The site addressed here on transcription elongation factor Spt4, from Thermococcaceae, poses a problem of mixed chemistry. It consists mostly of loops, in which acidic and basic side chains lie beside a small nonpolar patch and exposed backbone. A binder must accommodate both signs of charge and compensate polar groups for the water it displaces.

The target sequence is: MAKERACRHCHYITTEDRCPVCGSRDLSDDWFDLVIVLDVESRIAKKLRESIPEAAKVPGKYAIRVR

The starting binder is an antibody Fv: VH: QVQLVQSGAEVKKPGASVKVSCKGSGYTFKSYFMHWVRQAPGQRLEWIGEIHPKHGIARYNQKFKGRVTLTVDISASTAYMELSSLRSEDTAVYYCARERKDSSGLEIWGQGTLVTVSS VL: DVVMTQSPLSLPVTPGEPASISCRSSQSLLDKYGDLDLNWYLQKPGQSPQLLIYGASNRASGVPDRFSGSGSGTDFTLKISRVEAEDVGVYYCMQGLYKPVTFGQGTKVEIK

The predicted pose of the binder on its target:
Amino acid sequence: MAKERACRHCHYITTEDRCPVCGSRDLSDDWFDLVIVLDVESRIAKKLRESIPEAAKVPGKYAIRVR
Amino acid sequence: QVQLVQSGAEVKKPGASVKVSCKGSGYTFKSYFMHWVRQAPGQRLEWIGEIHPKHGIARYNQKFKGRVTLTVDISASTAYMELSSLRSEDTAVYYCARERKDSSGLEIWGQGTLVTVSS
Amino acid sequence: DVVMTQSPLSLPVTPGEPASISCRSSQSLLDKYGDLDLNWYLQKPGQSPQLLIYGASNRASGVPDRFSGSGSGTDFTLKISRVEAEDVGVYYCMQGLYKPVTFGQGTKVEIK
């Protein structure tokens, strides 16, 4: 069973072994505060990029905090 | 028997575009990163980019950014690489290659597609 | 970009003898999990590359045990314990830890 992990770089949540968005293998199962991005130009997507510039470049699930 | 079969050789003029296909069989196509690598005559292998078919997200070698587009058609188990604004320097054999699940090793390679760019 | 440097670039061999190819990276290929991101390929004449070694030392499926890899950090070695005629071709090292993925120049192995 694959666990959902968040990429430490772009905060994308995935069950893959490598982040599909940024290609990083630096994934954490210690993440918080799920955000679902449907539109990468939405307010929430832009807000995420203010603190995490690599975030919300594609639709998907993102963690606000990753440890 | 895991297999990648590429489209046939292409001859193009400078300024044109080429789109190479790579059909995967014998495995769950959407679950593995697909890479594109080229080799000009007598030269080393050169990475073009990668795409994850399930997510459709591509990343590119900066050298090619702006001229290359990677796409997939999951229903056809086929990956595509399109290279635009062709130059004679783009003459090369183009390969698709499937990454292992557990490492960066490129385990399955297509047979290669020769793209010749000449005036 | 991470520069991958192979030596020698040309390696004439006698069948039955050992061979050794070196690959050096401009940055450490040790990831934060302790795994080495170094791969070796053989491209036989007229063929696509084939994966020999991944993770610096693991043989890919179907690769004979006369091929072995070792290394640490920035220095890696591919060894062939007894070269066979079918081992001729160009050997490449590749790193996939940093983007862009980069390959060495190749080492051409041929029979003397």

Binder residues carry the prefix H: or L: for the heavy or light chain, and target residues carry none. Numbering is sequential along each chain and follows no antibody scheme. Every structure and every statement about binding comes from prediction, with nothing measured.

In the starting model, H:E50 and H:E99 form salt bridges with R18, and H:E99 also pairs with R25. H:K54 and H:K101 pair with E16, while H:F33, H:H52, H:H55 and H:I57 gather around P20. The light chain reaches D26 and L27. Each trial applies a mutation to the incumbent, the best design so far, and is judged against it.

## Trial 1: L:K32R

With L:K32R in CDR-L1, predicted affinity is about unchanged, and the starting design remains the incumbent. The lysine lies against D26 and forms a salt bridge with it, close to the like charge of R8. Arginine preserves the positive charge, which may preserve this balance, but the variant has no reliable pose to confirm it.

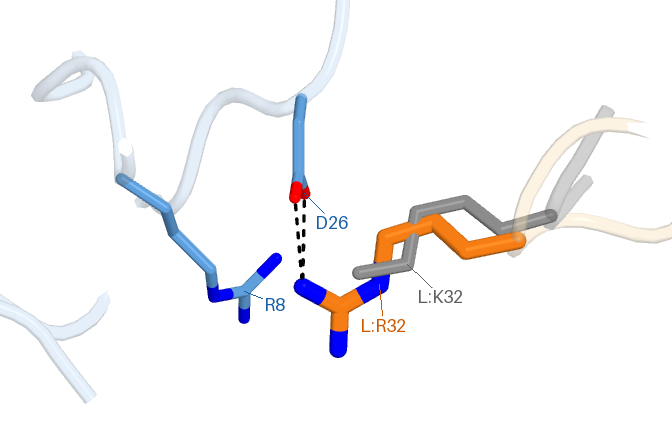
L:K32R near R8 and D26, with the old side chain in gray, the new one in orange and target residues in blue. The close-ups each come from a single predicted structure, whose polar contacts are dashed; the description keeps to bonds found in a majority of the models.

## Trial 2: H:K101R

The same exchange in CDR-H3, H:K101R, ranks lower and is set aside. The lysine forms a salt bridge with E16, whereas the arginine cannot be placed with confidence. Since the charge is conserved, the bulk or geometry of the guanidinium group may be responsible.

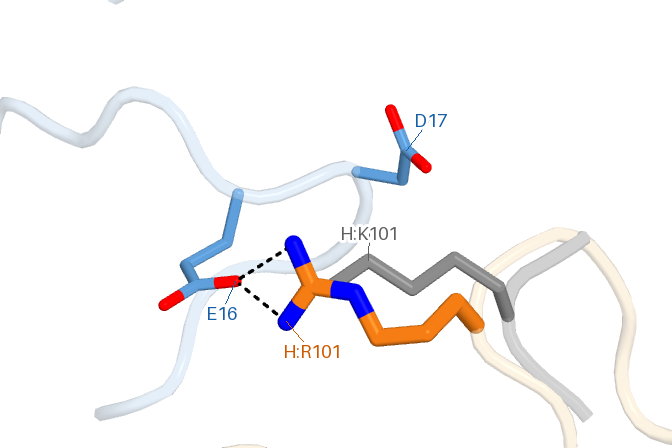
H:K101R beside target residues E16 and D17.

## Trial 3: L:Y33F

The CDR-L1 variant L:Y33F is predicted to bind more weakly, so tyrosine stays. In the incumbent it makes a hydrogen bond to the backbone of L27. Phenylalanine keeps the ring but lacks the hydroxyl, making loss of that bond a plausible cause, although the variant's own contacts are uncertain.

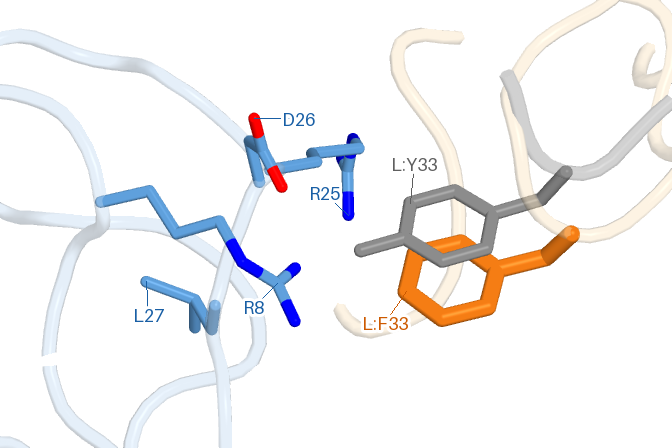
L:Y33F with target residues R8, R25, D26 and L27.

## Trial 4: H:K30T

H:K30T, in CDR-H1, ranks higher and becomes the incumbent. The lysine has no persistent contact with the target, and threonine only grazes E16. Elsewhere, H:H52 gains a hydrogen bond to E16 and L:Y33 gains one to D26. H:H55 shifts from P20 to V58, while H:F33 loses contact with P20 and H:I57 with V58. The benefit may therefore be indirect, since the threonine's own contact explains little.

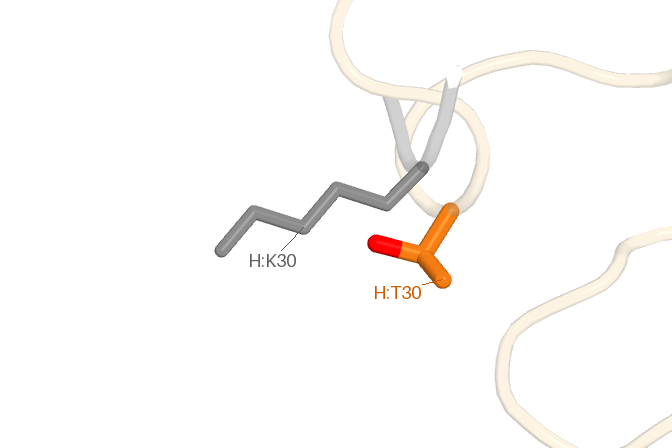
H:K30T, with no target residue near enough to be drawn.

## Trial 5: H:F33Y

Predicted affinity rises with H:F33Y in CDR-H1, and the mutation is carried forward alongside H:K30T. Phenylalanine rests against R18; tyrosine contacts both R18 and P20 and hydrogen-bonds to the backbone of C19. Packing also appears between H:I57 and V21 and between L:Y33 and D26. The added hydroxyl probably anchors the ring while satisfying an exposed backbone group.

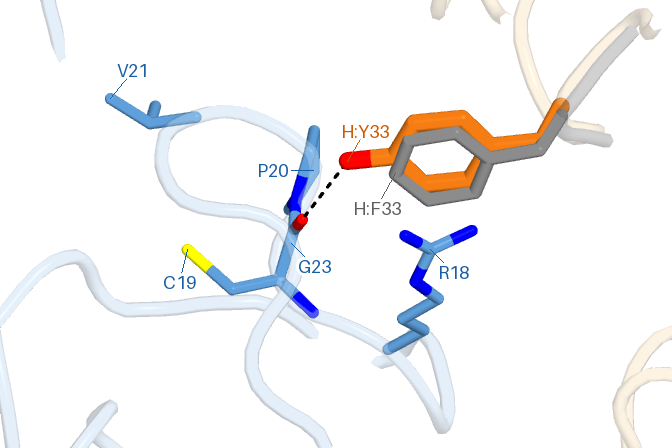
H:F33Y against target residues R18, C19, P20, V21 and G23.

## Trial 6: H:H55M

The CDR-H2 variant H:H55M is expected to be a much weaker binder and is not retained. Histidine hydrogen-bonds to Y12 and touches V58. Methionine keeps V58 and adds P20, but gives up the bond to Y12. Elsewhere, H:Y33 gains a hydrogen bond to the P20 backbone, H:R59 meets C22, and L:K32 approaches the like charge of R8. The added contacts apparently cannot replace a polar partner for Y12.

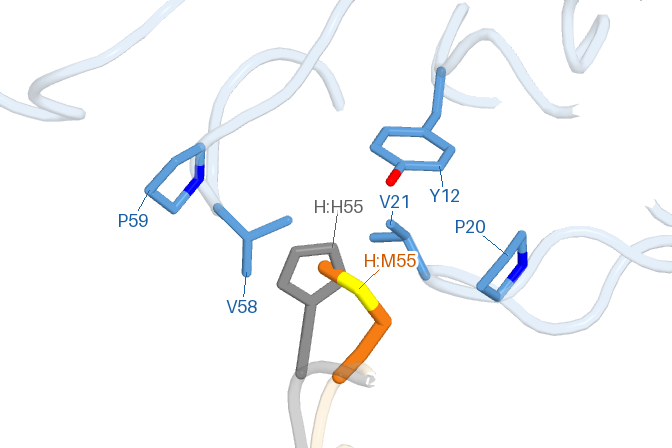
H:H55M among target residues Y12, P20, V21, V58 and P59.

## Trial 7: H:Y33H

H:Y33H ranks far lower, leaving the incumbent in place. Tyrosine at this CDR-H1 position covers R18 and P20 and bonds to the C19 backbone; the histidine variant yields no dependable pose. Although aromatic and able to form hydrogen bonds, histidine is shorter and probably cannot span the same contacts.

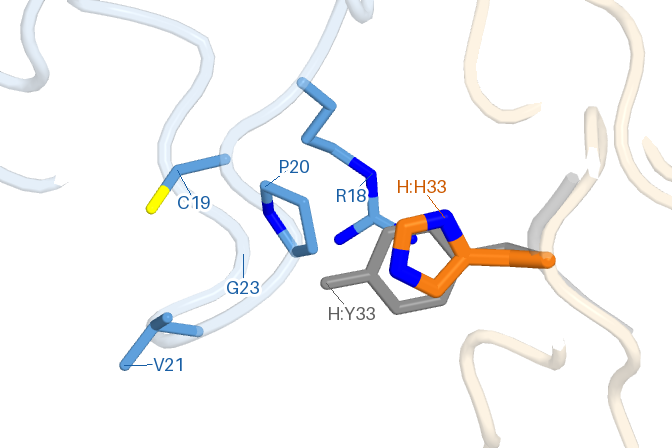
H:Y33H beside the target loop containing R18, C19 and P20.

## Trial 8: H:Y33V

With H:Y33V at the same position, predicted affinity falls sharply, and tyrosine is kept. The model does not settle where valine would lie. Its short, branched side chain offers neither a flat face for R18 and P20 nor a hydroxyl for C19, suggesting that nonpolar character alone is insufficient.

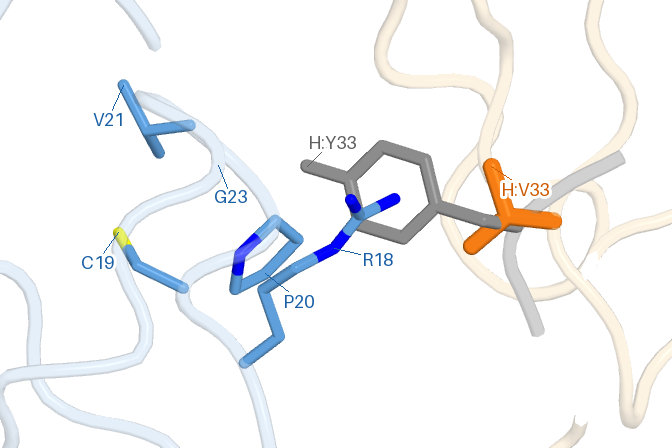
H:Y33V with target residues R18 to V21 and G23.

## Trial 9: H:I57M

H:I57M, in CDR-H2, ranks about level with the incumbent, which keeps its isoleucine. That residue contacts V21, whereas methionine reaches both V21 and V58. H:H55 gains packing against Y12 and H:R59 against C22, but L:Y33 loses its packing against D26 and L:K32 nears the positive R8. These changes may offset one another, and either medium-sized nonpolar side chain seems to suit the patch.

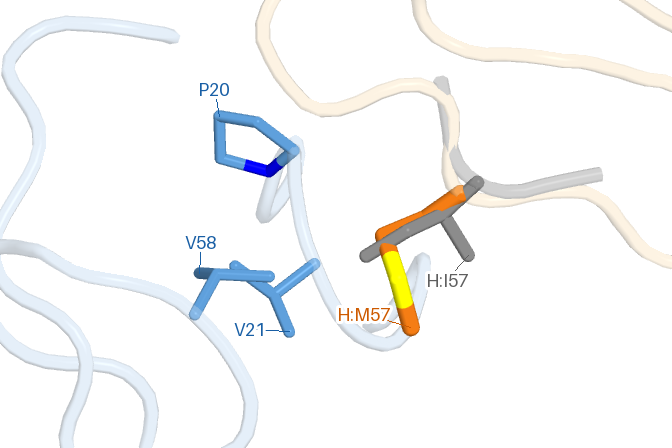
H:I57M near target residues P20, V21 and V58.

## Trial 10: H:Y33K

The H:Y33K variant in CDR-H1 is predicted to bind far more weakly and is discarded. Its contacts cannot be assigned reliably. Lysine is long, but it lacks the ring that lies against R18 and P20, and it would probably bring a positive charge close to that arginine.

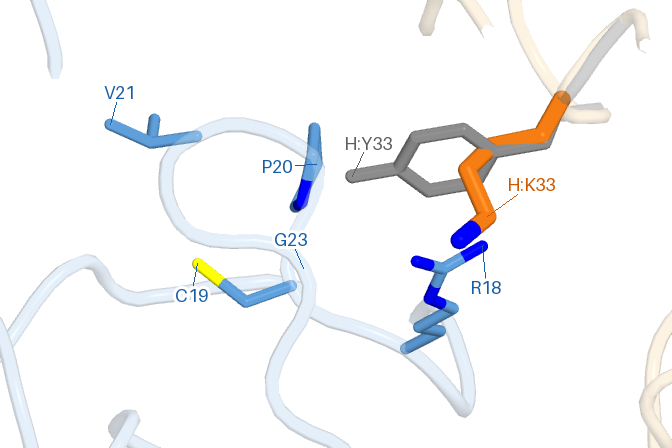
H:Y33K laid onto the earlier design's pose, with target residues R18 to V21 and G23.

## Trial 11: H:D102G

H:D102G, in CDR-H3, is predicted to bind more tightly and joins H:K30T+H:F33Y in the incumbent. Aspartate makes only marginal contact with D17 and R25, whereas glycine hydrogen-bonds to D17 through its own backbone. The neighbouring H:K101 gains a salt bridge with D17 and recovers the one with E16 seen in the starting model. H:R59 gains packing against C22, while L:Y33 loses it against D26.

Removing a carboxylate near D17 may relieve repulsion, and glycine's flexibility may let the loop approach more closely. This trial does not separate the two effects.

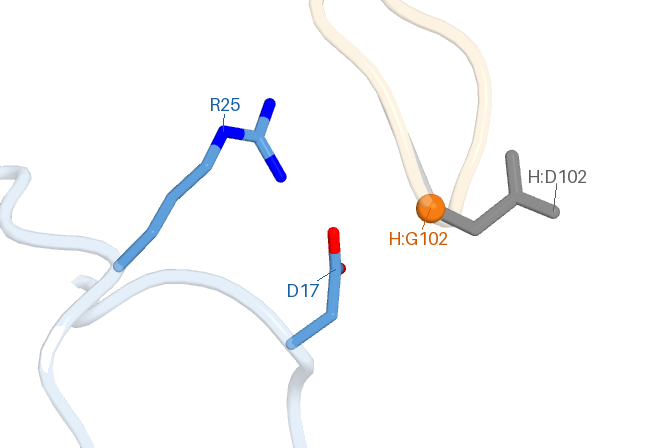
H:D102G beside target residues D17 and R25.

## Trial 12: H:Y33V

Applied to the new incumbent, H:Y33V again ranks far lower and is dropped. Tyrosine now lies against C19 as well as R18 and P20, keeping its backbone hydrogen bond, while valine again has no trustworthy placement. The altered CDR-H3 does not appear to make this CDR-H1 ring dispensable.

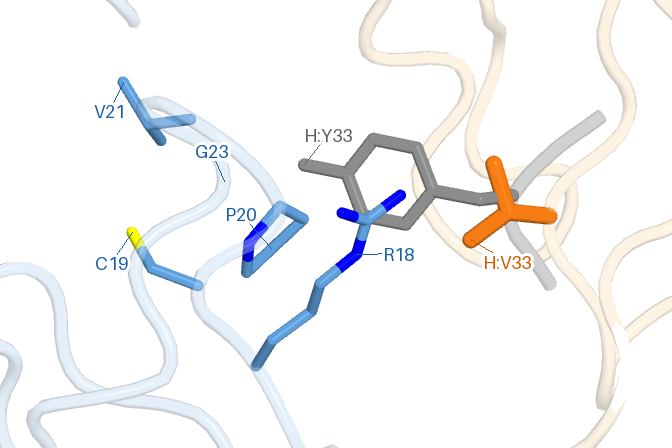
H:Y33V shown against target residues R18, C19, P20, V21 and G23.

## Trial 13: H:Y33E

Predicted affinity falls steeply with H:Y33E, and the incumbent stands. Glutamate could in principle pair with R18, but no reliable pose supports this. H:E50 and H:E99 already engage that arginine, so another acid may crowd like charges together while sacrificing the ring's packing from R18 to P20.

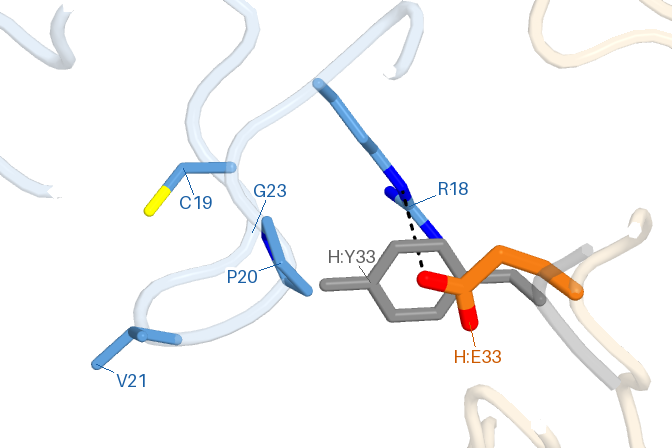
H:Y33E next to the target loop bearing R18, C19 and P20.

## Trial 14: H:R59Q

H:R59Q, in CDR-H2, is expected to give a weaker binder, so arginine is retained. Although close to the like charge of R18, the arginine hydrogen-bonds to the V21 backbone and rests against C22. Glutamine only brushes R18, C22 and G23. The longer side chain's contacts seem to be worth more than any relief from repulsion.

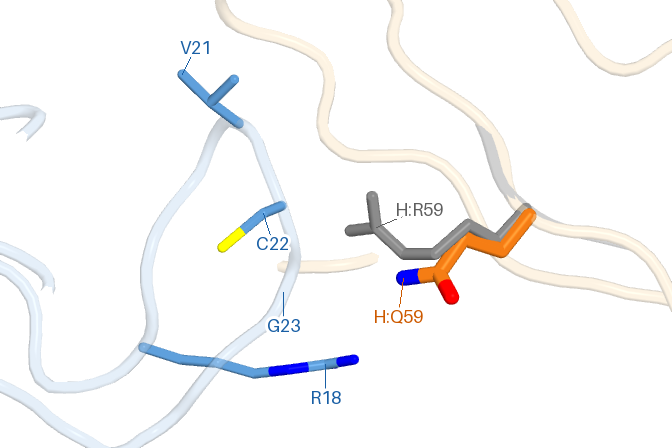
H:R59Q with target residues R18, V21, C22 and G23.

## Trial 15: H:I57W

The CDR-H2 mutation H:I57W ranks far lower and is not adopted. In this incumbent, isoleucine contacts both V21 and V58; the tryptophan variant cannot be positioned with confidence. Given that methionine is tolerated, the likely difficulty is fitting a large, rigid indole against this patch.

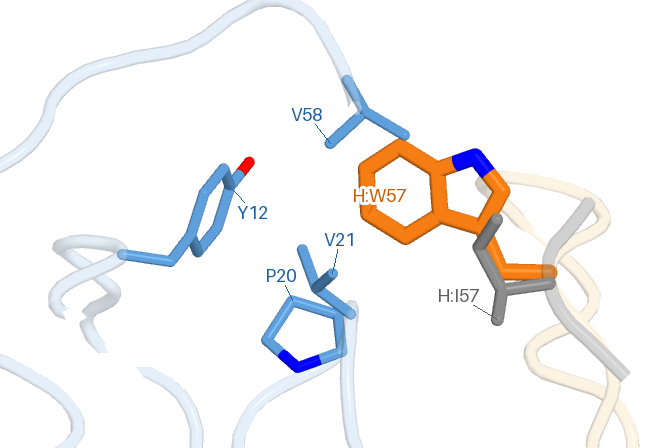
H:I57W among target residues Y12, P20, V21 and V58.

## The resulting design and its interface

The best design of the series carries H:K30T+H:F33Y+H:D102G. It ranks far higher than the starting design, and its interface is predicted with confidence.

Its sequence is: VH: QVQLVQSGAEVKKPGASVKVSCKGSGYTFTSYYMHWVRQAPGQRLEWIGEIHPKHGIARYNQKFKGRVTLTVDISASTAYMELSSLRSEDTAVYYCARERKGSSGLEIWGQGTLVTVSS VL: DVVMTQSPLSLPVTPGEPASISCRSSQSLLDKYGDLDLNWYLQKPGQSPQLLIYGASNRASGVPDRFSGSGSGTDFTLKISRVEAEDVGVYYCMQGLYKPVTFGQGTKVEIK

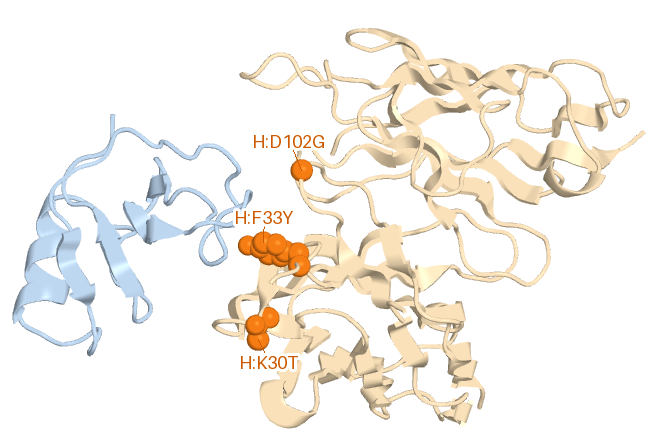
The whole final complex, with the target in pale blue, the binder in pale orange and the side chains that differ from the start as orange spheres.

The predictions favor a binder that engages the backbone of the target's loops as well as their side chains. The clearest preference is for tyrosine at H:33, combining a ring against R18, C19 and P20 with a hydrogen bond to the C19 backbone. Phenylalanine ranks lower there, and histidine, valine, lysine and glutamate far lower. In CDR-H2, the favored residues are histidine at H:55 as a partner for Y12, a medium-sized nonpolar residue at H:57 for V21 and V58, and arginine at H:59 to reach V21 and C22.

Around this centre, the models match charge locally. H:E50 and H:E99 meet R18, and H:E99 also meets R25, although neither is varied here. Lysine at H:101, followed by glycine, suits the acidic E16 and D17. On the light chain, tyrosine is preferred to phenylalanine at L:33 near D26, while L:32 accepts lysine or arginine. At the periphery, threonine is favored over lysine at H:30.

The predictions argue against methionine at H:55, tryptophan at H:57, glutamine at H:59, arginine at H:101 and aspartate at H:102. They also suggest caution in trading a well-placed hydrogen bond for extra nonpolar contact or for the removal of a nearby like charge.